User: The target is a DUF3866 family protein from Promicromonosporaceae, possibly a single domain of it.

Target sequence: MITWRTATVVSHAKAWTGAQELNVKLHTPLPGRPDDPHATVRALAYTQLVGTPHPGDHVLLNVSALARGLGTGGYALVVGLGQDSVAGP

Starting antibody Fv, with heavy (HC) and light (LC) chains each numbered sequentially: VH: QVQLVESGPEMRKPGESLKISCKTSGYTYPHFLIAWVRQLPGKGLQWMGIILPEDNLKRYHPSVQGHVTMSTDSSLTTAYLQWSSLKASDTGIYYCARREFDFESNRETESWGQGTLVTVSS VL: DIQLTQSPDSLAVSLGERATINCKSSQSLFDKYSGRNELAWYQHKSGQPPKLLFFWASNRVSGVSDRFSGSGSGTDFTLTIDNLQAEDVALYYCQHYKNKVANFGQGTKLEIK

The two are predicted to dock like this:
């Protein structure tokens, strides 16, 4: 089961070959963390799939791995940009 | 150590269907991509596309969009490349490759399958 | 779409000498957000899968000999192999991965003279 969140990109972090790490500010708390409503978490964008999100952009995240690993690390995955929808797969 | 084992050689006629596979092992969930690259006779290497298995996000090269389908199994360990109708121009060697990022060690790695020969001729 | 043209198509070089392979892109591969050129070099030996040599034009992959070097920016890139060895006989490809797709150059065949 995939857990979704929206977020705003705060900054770029390390660049990788075909991937960009991001710091993002969640719009809604992670499951089990209602006391941190605007958490900043790390996210990863595979740029050939979703492009490179920029600071200020709204992103759709798969936070499933991050939610399961609260307190031990992990990354949210960028699966879409705000209103920029890609038809299909 | 990540290992990718591709399915064996295939011979087909134009218009036939085919599904080839790339089985991965030794990976840590969830940070990896699967790419497909083919070697065409006389034309060299062609990047065909990438898939992110967990989210089923895909990007095809425009030259193969609509002609092939990339997919994975439910366990996310086997990637597939599939044609509903092969062309003679699909003859070539098909490689799968996996890229993953180890953020703890600050390393990235790229692993390749051994290649699947696909021959399409009348 | 971004096209890569390699030169020469084929190259024969004596053992111990320098081989130079050029790659020209139809568009700049510089990405202003990453500050990097989105170009890779691959070695492809007969009977083996392709092997990544360089990413971001000049960043050598761990385990690749320091006889190899990558250089260039924008639209013009070069792979250089110093002190050529017999095991360097292969096809060499540049690859871009800018604008959500990747393309290879047509390849350069490197042989011992």
């Amino acid at each position: 089961m995939i857990t979704w969140r929206t977020a705003t990109v705060v900054s770029h972090a390390k660049a990788w070959t075909g991937a960009q790490e991001l710091n993002v500010k969640l719009h809604t708390p992670l499951p089990g963390r209602p006391d941190d409503p605007h958490a900043t978490v790390r996210a990863l964008a595979y740029t050939q799939l979703v492009g490179t999100p920029h600071p200020g952009d709204h992103v759709l995240l798969n936070v499933s791995a991050l939610a399961r690993g609260l307190g031990t690390g992990g990354y949210a995955l960028v699966v879409g940009l705000g209103q920029d929808s890609v038809a299909g797969p | 150590q990540v290992q990718l084992v591709e399915s064996g050689p295939e011979m087909r006629k134009p218009g036939e269907s085919l599904k080839i596979s790339c089985k991965t092992s030794g990976y840590t969930y969830p940070h990896f991509l699967i790419a497909w690259v083919r070697q065409l006779p006389g034309k060299g290497l062609q990047w065909m596309g990438i898939i992110l298995p967990e989210d089923n996000l895909k990007r095809y090269h425009p030259s193969v969009q609509g002609h092939v389908t990339m997919s994975t199994d439910s366990s996310l360990t086997t990637a597939y490349l599939q044609w509903s109708s092969l062309k003679a121009s699909d003859t070539g060697i098909y490689y799968c490759a996996r890229r993953e990022f180890d953020f703890e060690s600050n390393r990235e790695t790229e692993s390749w399958g051994q290649g699947t020969l696909v021959t399409v001729s009348s | 779409d971004i096209q890569l043209t390699q030169s020469p198509d084929s190259l024969a070089v004596s053992l111990g000498e320098r081989a130079t392979i050029n790659c020209k892109s139809s568009q700049s591969l510089f990405d202003k957000y990453s500050g990097r050129n989105e170009l890779a070099w691959y070695q492809h030996k007969s009977g083996q899968p392709p092997k990544l040599l360089f990413f971001w034009a000049s960043n050598r992959v761990s385990g690749v000999s320091d006889r190899f070097s990558g250089s260039g920016s924008g639209t013009d890139f070069t792979l250089t192999i110093d002190n050529l060895q017999a095991e360097d006989v292969a096809l060499y490809y540049c690859q871009h991965y800018k604008n959500k797709v990747a393309n290879f150059g047509q390849g350069t065949k490197l042989e011992i003279k």

All structures and outcomes here are a model's predictions, unverified by measurement.

What does phenylalanine in place of LC Tyr97 do to the interaction?

Model: It is predicted to tighten it, so this design becomes the baseline. Either ring rests against the target's Thr17, which suggests the hydroxyl is dispensable and may be costly to bury. HC Leu52 also picks up target Leu77.

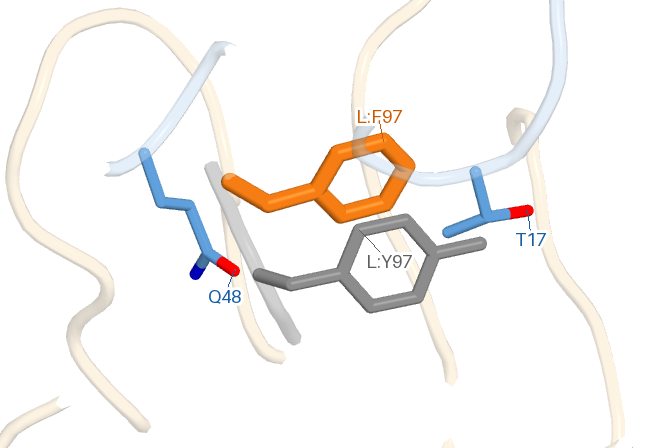
The LC Tyr97 to Phe swap beside target Thr17 and Gln48, with the old side chain gray, the new one orange and target residues blue. Here and below, any dashes link polar atoms that lie close in one sampled model; a bond that most other predictions lack is treated as absent in the text.

User: With valine in place of HC Asp55, does the binder become less sticky?

Model: No, it is predicted to be about equally sticky, and the baseline stands. Aspartate hydrogen-bonds to target Asn62 and touches Leu77, whereas valine lies against Asn62 and Val79. Nonpolar contact apparently makes up for the lost bond.

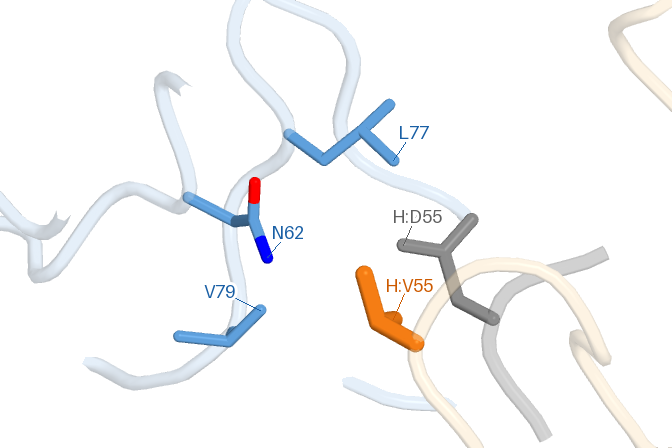
The HC Asp55 to Val swap with target Asn62, Leu77 and Val79.

User: How do leucine in place of HC Arg99 and asparagine in place of LC Asp31 affect complex formation?

Model: It is predicted to be disfavoured, so neither stays. Arginine grazes target Thr17, while leucine finds no lasting partner. The asparagine only brushes target Thr52. These small contact changes do not show which swap is responsible.

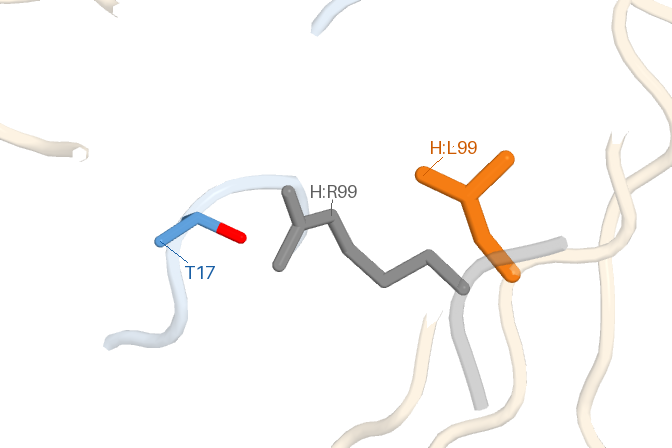
The HC Arg99 to Leu swap near target Thr17.

User: How does a design with tyrosine in place of HC Asp55 and glutamine in place of LC Ser34 fare?

Model: It fares better in the predictions, and both swaps enter the baseline. Tyrosine gives up the hydrogen bond to target Asn62 but lays its ring against Asn62 and Leu77. Where serine had no steady contact, the longer glutamine bonds to the target's Ala13 backbone and meets Ala15 and Gln20. Either swap, or both, could supply the gain.

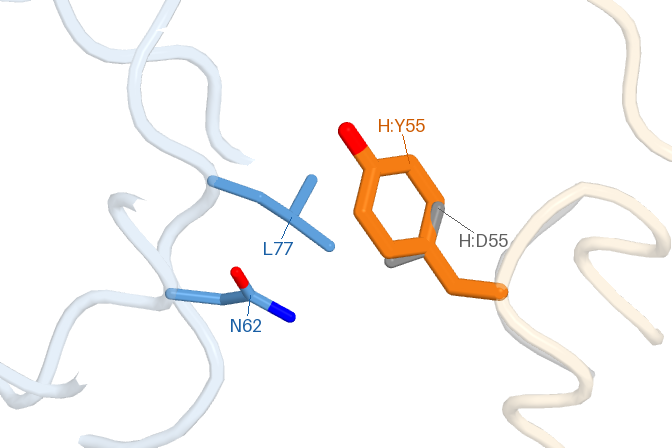
The HC Asp55 to Tyr swap with target Asn62 and Leu77.

User: What does tyrosine in place of HC Phe103 do to the interaction?

Model: It is predicted to loosen it greatly. This CDR-H3 phenylalanine nestles among target Trp16, Leu44, Tyr46 and Tyr75. Tyrosine keeps only Tyr75 of these, alongside a backbone hydrogen bond to Lys14. The hydrophobic pocket probably cannot accommodate the added hydroxyl.

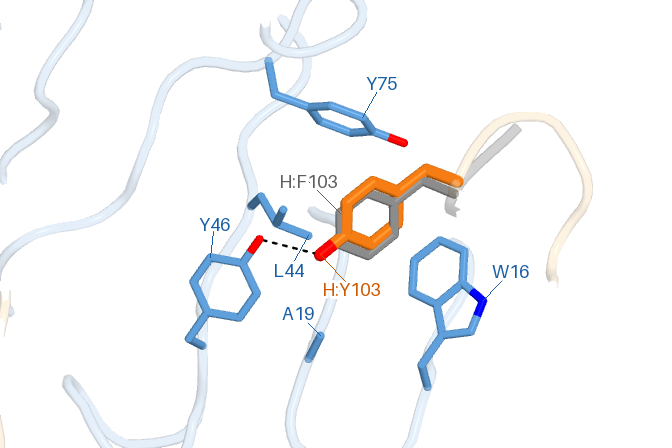
The HC Phe103 to Tyr swap with target Trp16, Ala19, Leu44, Tyr46 and Tyr75.

User: Is the binder less sticky with glutamate in place of LC Gln34?

Model: Yes, less sticky, by prediction. Glutamate bonds to target His12 and abandons Ala13, Ala15 and Gln20. Glutamine's amide can donate a hydrogen bond to a backbone carbonyl and a carboxylate cannot, which may explain the preference.

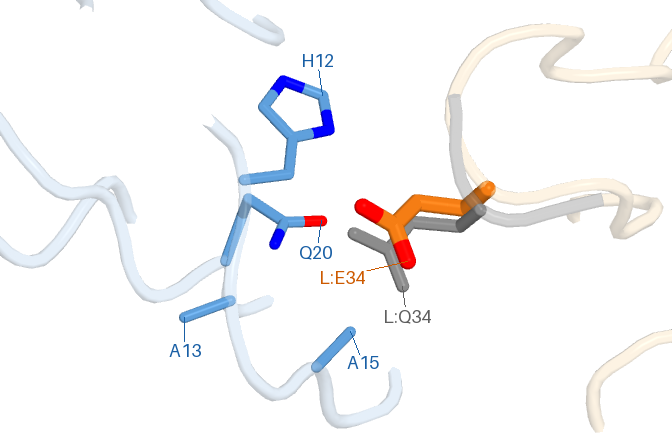
The LC Gln34 to Glu swap with target His12, Ala13, Ala15 and Gln20.

User: What happens to complex formation with histidine in place of HC Leu57 and tyrosine in place of HC Arg59?

Model: It is predicted to be strongly disfavoured, and the binder shifts on the target. Position 57 moves from target Val86 and Ala87 to Trp4, Leu77 and Val79. Tyrosine still touches target Leu49 but lacks arginine's hydrogen bond to its backbone. That bond may help seat CDR-H2, though the two swaps cannot be judged separately.

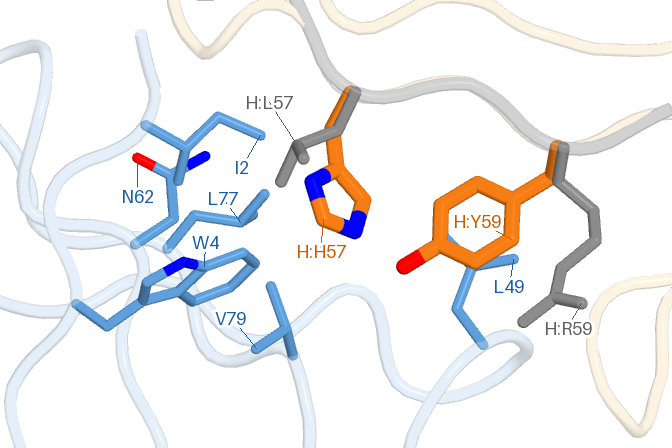
The HC Leu57 to His and Arg59 to Tyr swaps, with the old binder laid onto the new pose, near target Ile2, Trp4, Leu49, Asn62, Leu77 and Val79.

User: How does tryptophan in place of HC Ile50 compare with the baseline?

Model: It is predicted to fare far worse. Isoleucine fits against both Gln48 and Leu49 on a target helix, while tryptophan retains only Gln48. Its broad, rigid ring is probably too bulky to settle there.

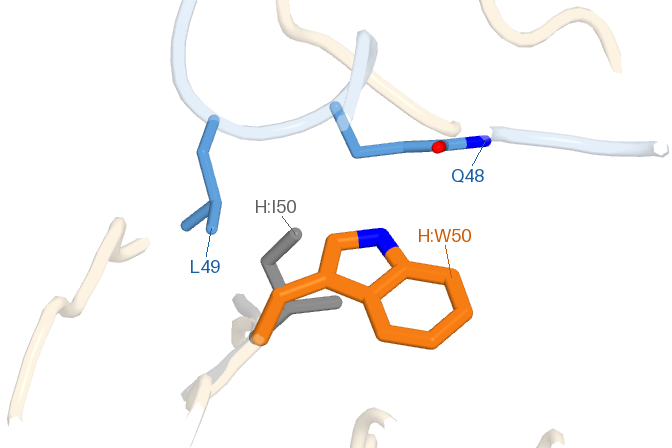
The HC Ile50 to Trp swap with target Gln48 and Leu49.

User: What does glycine in place of HC Leu33 do to the interaction?

Model: The model has it loosening sharply. Leucine presses on target Tyr46, and glycine has no side chain to take over. HC Phe103 loses Tyr46 too. The swap likely leaves a gap in the hydrophobic centre of the interface.

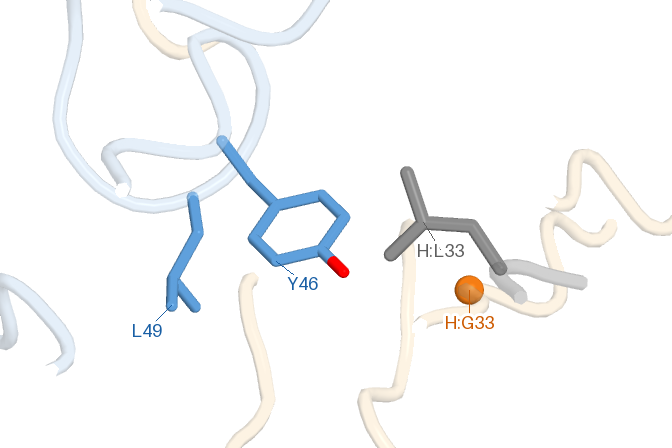
The HC Leu33 to Gly swap with target Tyr46 and Leu49.

User: Does stickiness drop with tryptophan in place of HC Phe101 and threonine in place of LC Lys100?

Model: Yes, it is predicted to drop steeply, and the model cannot place this binder reliably. In the baseline, the phenylalanine sits against target Trp16, Ala19 and Tyr46, while the lysine lies along Val50 and Gly51 and forms a salt bridge with Asp84. Tryptophan may crowd its site and threonine cannot supply the charge, but both explanations are uncertain without a dependable structure.

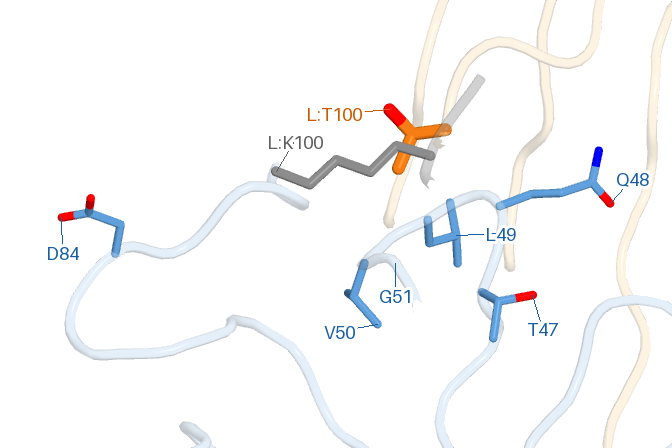
The LC Lys100 to Thr swap with target Thr47, Gln48, Leu49, Val50, Gly51 and Asp84.

User: How does isoleucine in place of LC Tyr33 affect complex formation?

Model: It is predicted to be heavily disfavoured. The CDR-L1 tyrosine lies against target His12, His54 and Pro55. Isoleucine keeps the histidines but trades Pro55 for Thr52. A flat aromatic face probably suits these ring-shaped neighbours better than a branched chain does.

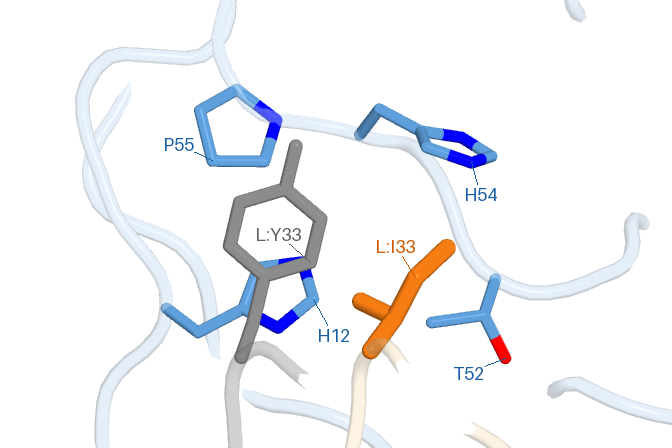
The LC Tyr33 to Ile swap with target His12, Thr52, His54 and Pro55.

User: How does the design with tyrosine in place of LC Asp31 fare?

Model: About equally in the predictions, so the baseline keeps aspartate, which merely skims target Thr52. Tyrosine hydrogen-bonds to target His12 and the Pro53 backbone, and rests on His12, Thr52 and His54. The contacts do not explain why this richer network brings no gain.

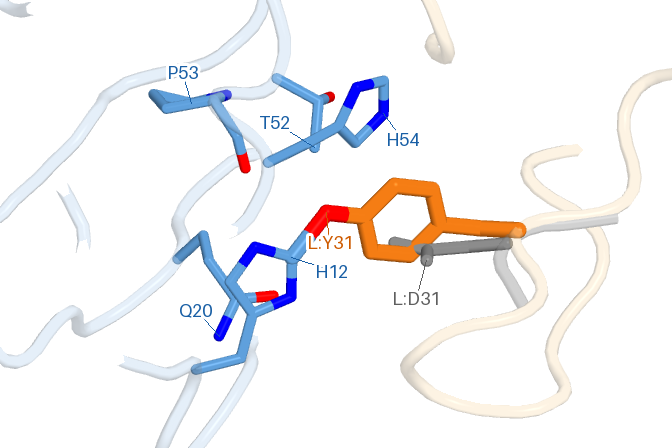
The LC Asp31 to Tyr swap with target His12, Gln20, Thr52, Pro53 and His54.

User: What does phenylalanine in place of LC Ala102 do to the interaction?

Model: It is expected to loosen it. Alanine hardly reaches target Gln48, and phenylalanine makes fuller contact, but LC Gln34 loses its packing against target Gln20. A large hydrophobic ring may be a poor match for polar Gln48, or may push the binder slightly out of place.

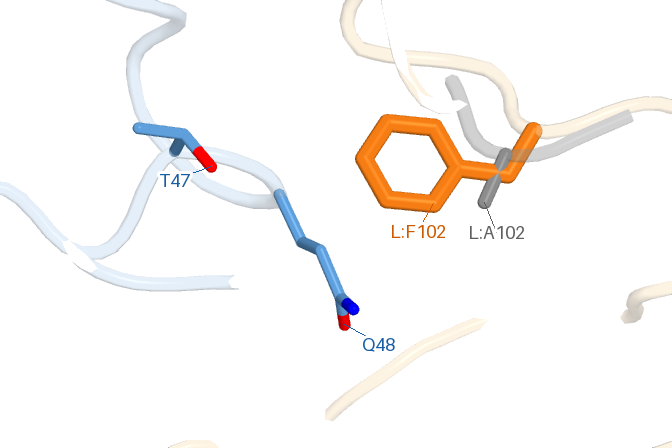
The LC Ala102 to Phe swap with target Thr47 and Gln48.

User: With isoleucine in place of HC Leu57, does the binder become less sticky?

Model: Yes, the prediction is less sticky. Leucine reaches target Val86 and Ala87, whereas isoleucine meets Leu49 instead. Nearby, HC Leu52 loses target Leu49 and HC Tyr55 loses Asn62. The two side chains are equal in size, so branching closer to the backbone probably disturbs the fit of CDR-H2.

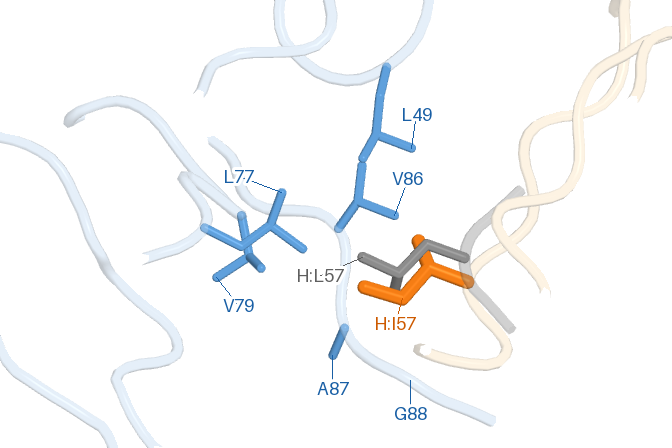
The HC Leu57 to Ile swap with target Leu49, Leu77, Val79, Val86, Ala87 and Gly88.

User: What is the outlook for complex formation with leucine in place of HC Ile50 and tyrosine in place of HC Arg99?

Model: It is predicted to be disfavoured. Leucine keeps isoleucine's contacts with target Gln48 and Leu49, but tyrosine loses arginine's hold on Thr17. Both designs replacing Arg99 fall behind, hinting that it is useful, although each carries a second swap.

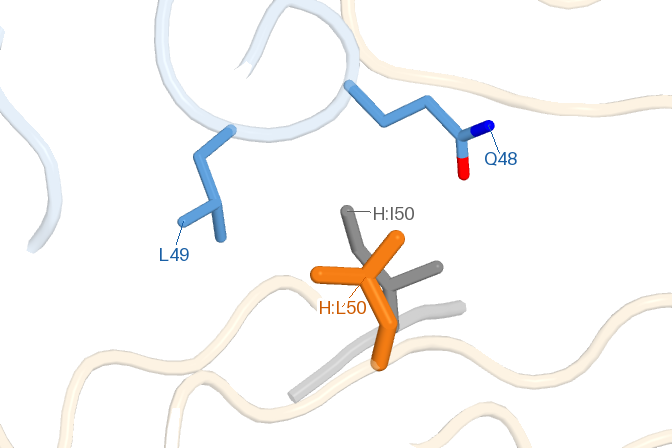
The HC Ile50 to Leu swap with target Gln48 and Leu49.

User: How does valine in place of HC Ile34 fare against the baseline?

Model: It is predicted to fare better and becomes the new baseline. Neither side chain makes steady contact with the target. Elsewhere, HC Arg59 gains a salt bridge with target Asp84, and LC Asp31 gains a hydrogen bond to His54. The effect is presumably indirect, perhaps a small adjustment in how the binder's loops sit.

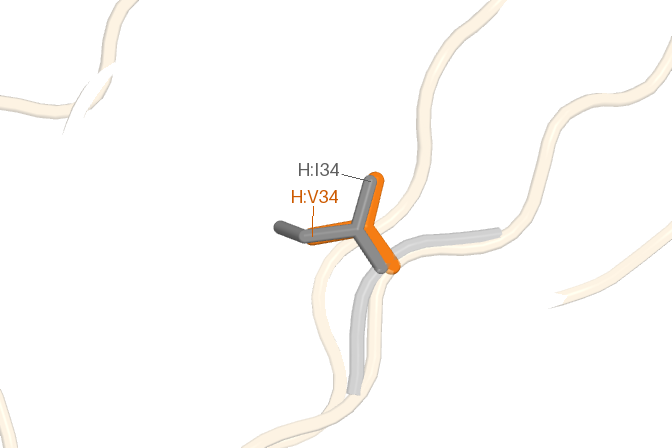
The HC Ile34 to Val swap, with no target residue close enough to be drawn.

User: What do valine in place of HC Ile50 and serine in place of LC Arg36 do to the interaction?

Model: They are predicted to loosen it, so neither is kept. Valine still meets target Gln48 and Leu49, and position 36 has no lasting target contact before or after. The smaller valine may fill its space less well, but the contacts leave the cause open.

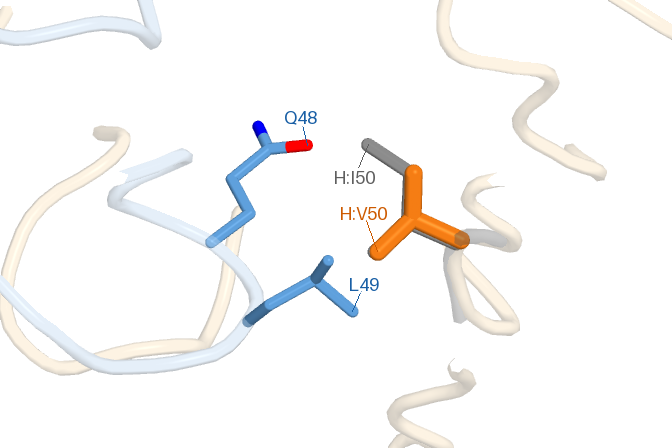
The HC Ile50 to Val swap with target Gln48 and Leu49.

User: Which design is best overall?

Model: The one combining HC Val34, HC Tyr55, LC Gln34 and LC Phe97. It is predicted to bind far better than the starting antibody, and the model is confident of its interface.

Its sequence is: VH: QVQLVESGPEMRKPGESLKISCKTSGYTYPHFLVAWVRQLPGKGLQWMGIILPEYNLKRYHPSVQGHVTMSTDSSLTTAYLQWSSLKASDTGIYYCARREFDFESNRETESWGQGTLVTVSS VL: DIQLTQSPDSLAVSLGERATINCKSSQSLFDKYQGRNELAWYQHKSGQPPKLLFFWASNRVSGVSDRFSGSGSGTDFTLTIDNLQAEDVALYYCQHFKNKVANFGQGTKLEIK

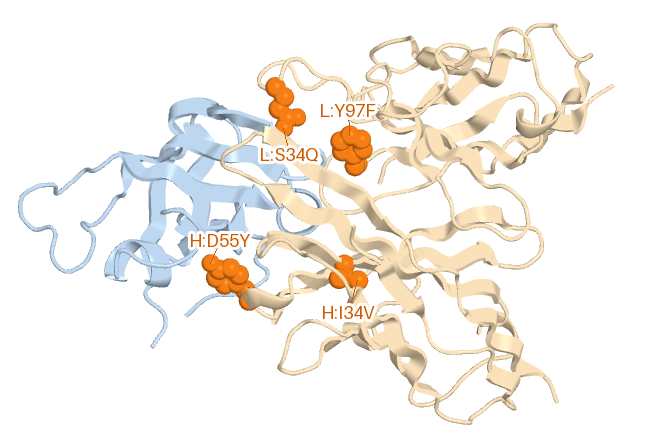
The final complex, with the target pale blue, the binder pale orange and side chains that differ from the start as orange spheres.

User: What does this target want from a binder?

Model: The predictions favor close hydrophobic packing around the target's Trp16 and Tyr46, supplied by HC Phe101 and Phe103, with HC Leu33 on Tyr46. Beside this centre they favor aliphatic side chains of the right shape: HC Ile50 on target Gln48 and Leu49, HC Leu52 on Tyr46, Leu49 and Leu77, and HC Leu57 on Val86. Aromatic rings suit LC 33 against target His12, His54 and Pro55, LC 97 against Thr17, and possibly HC 55 against Leu77.

The favored polar contacts include HC Glu108 bonding to target Thr17, a neutral amide at LC 34 bonding to Gln20, and the positive charges of HC Arg59 and LC Lys100 at Asp84. Support for these is less direct, since only LC 34 is swapped on its own.

The predictions argue against a hydroxyl on the ring at HC 103, bulky rings at HC 50 or LC 102, removing the side chain at HC 33, isoleucine at HC 57 or LC 33, and glutamate at LC 34. Extra contacts alone need not improve predicted binding, while a small swap away from the target surface can.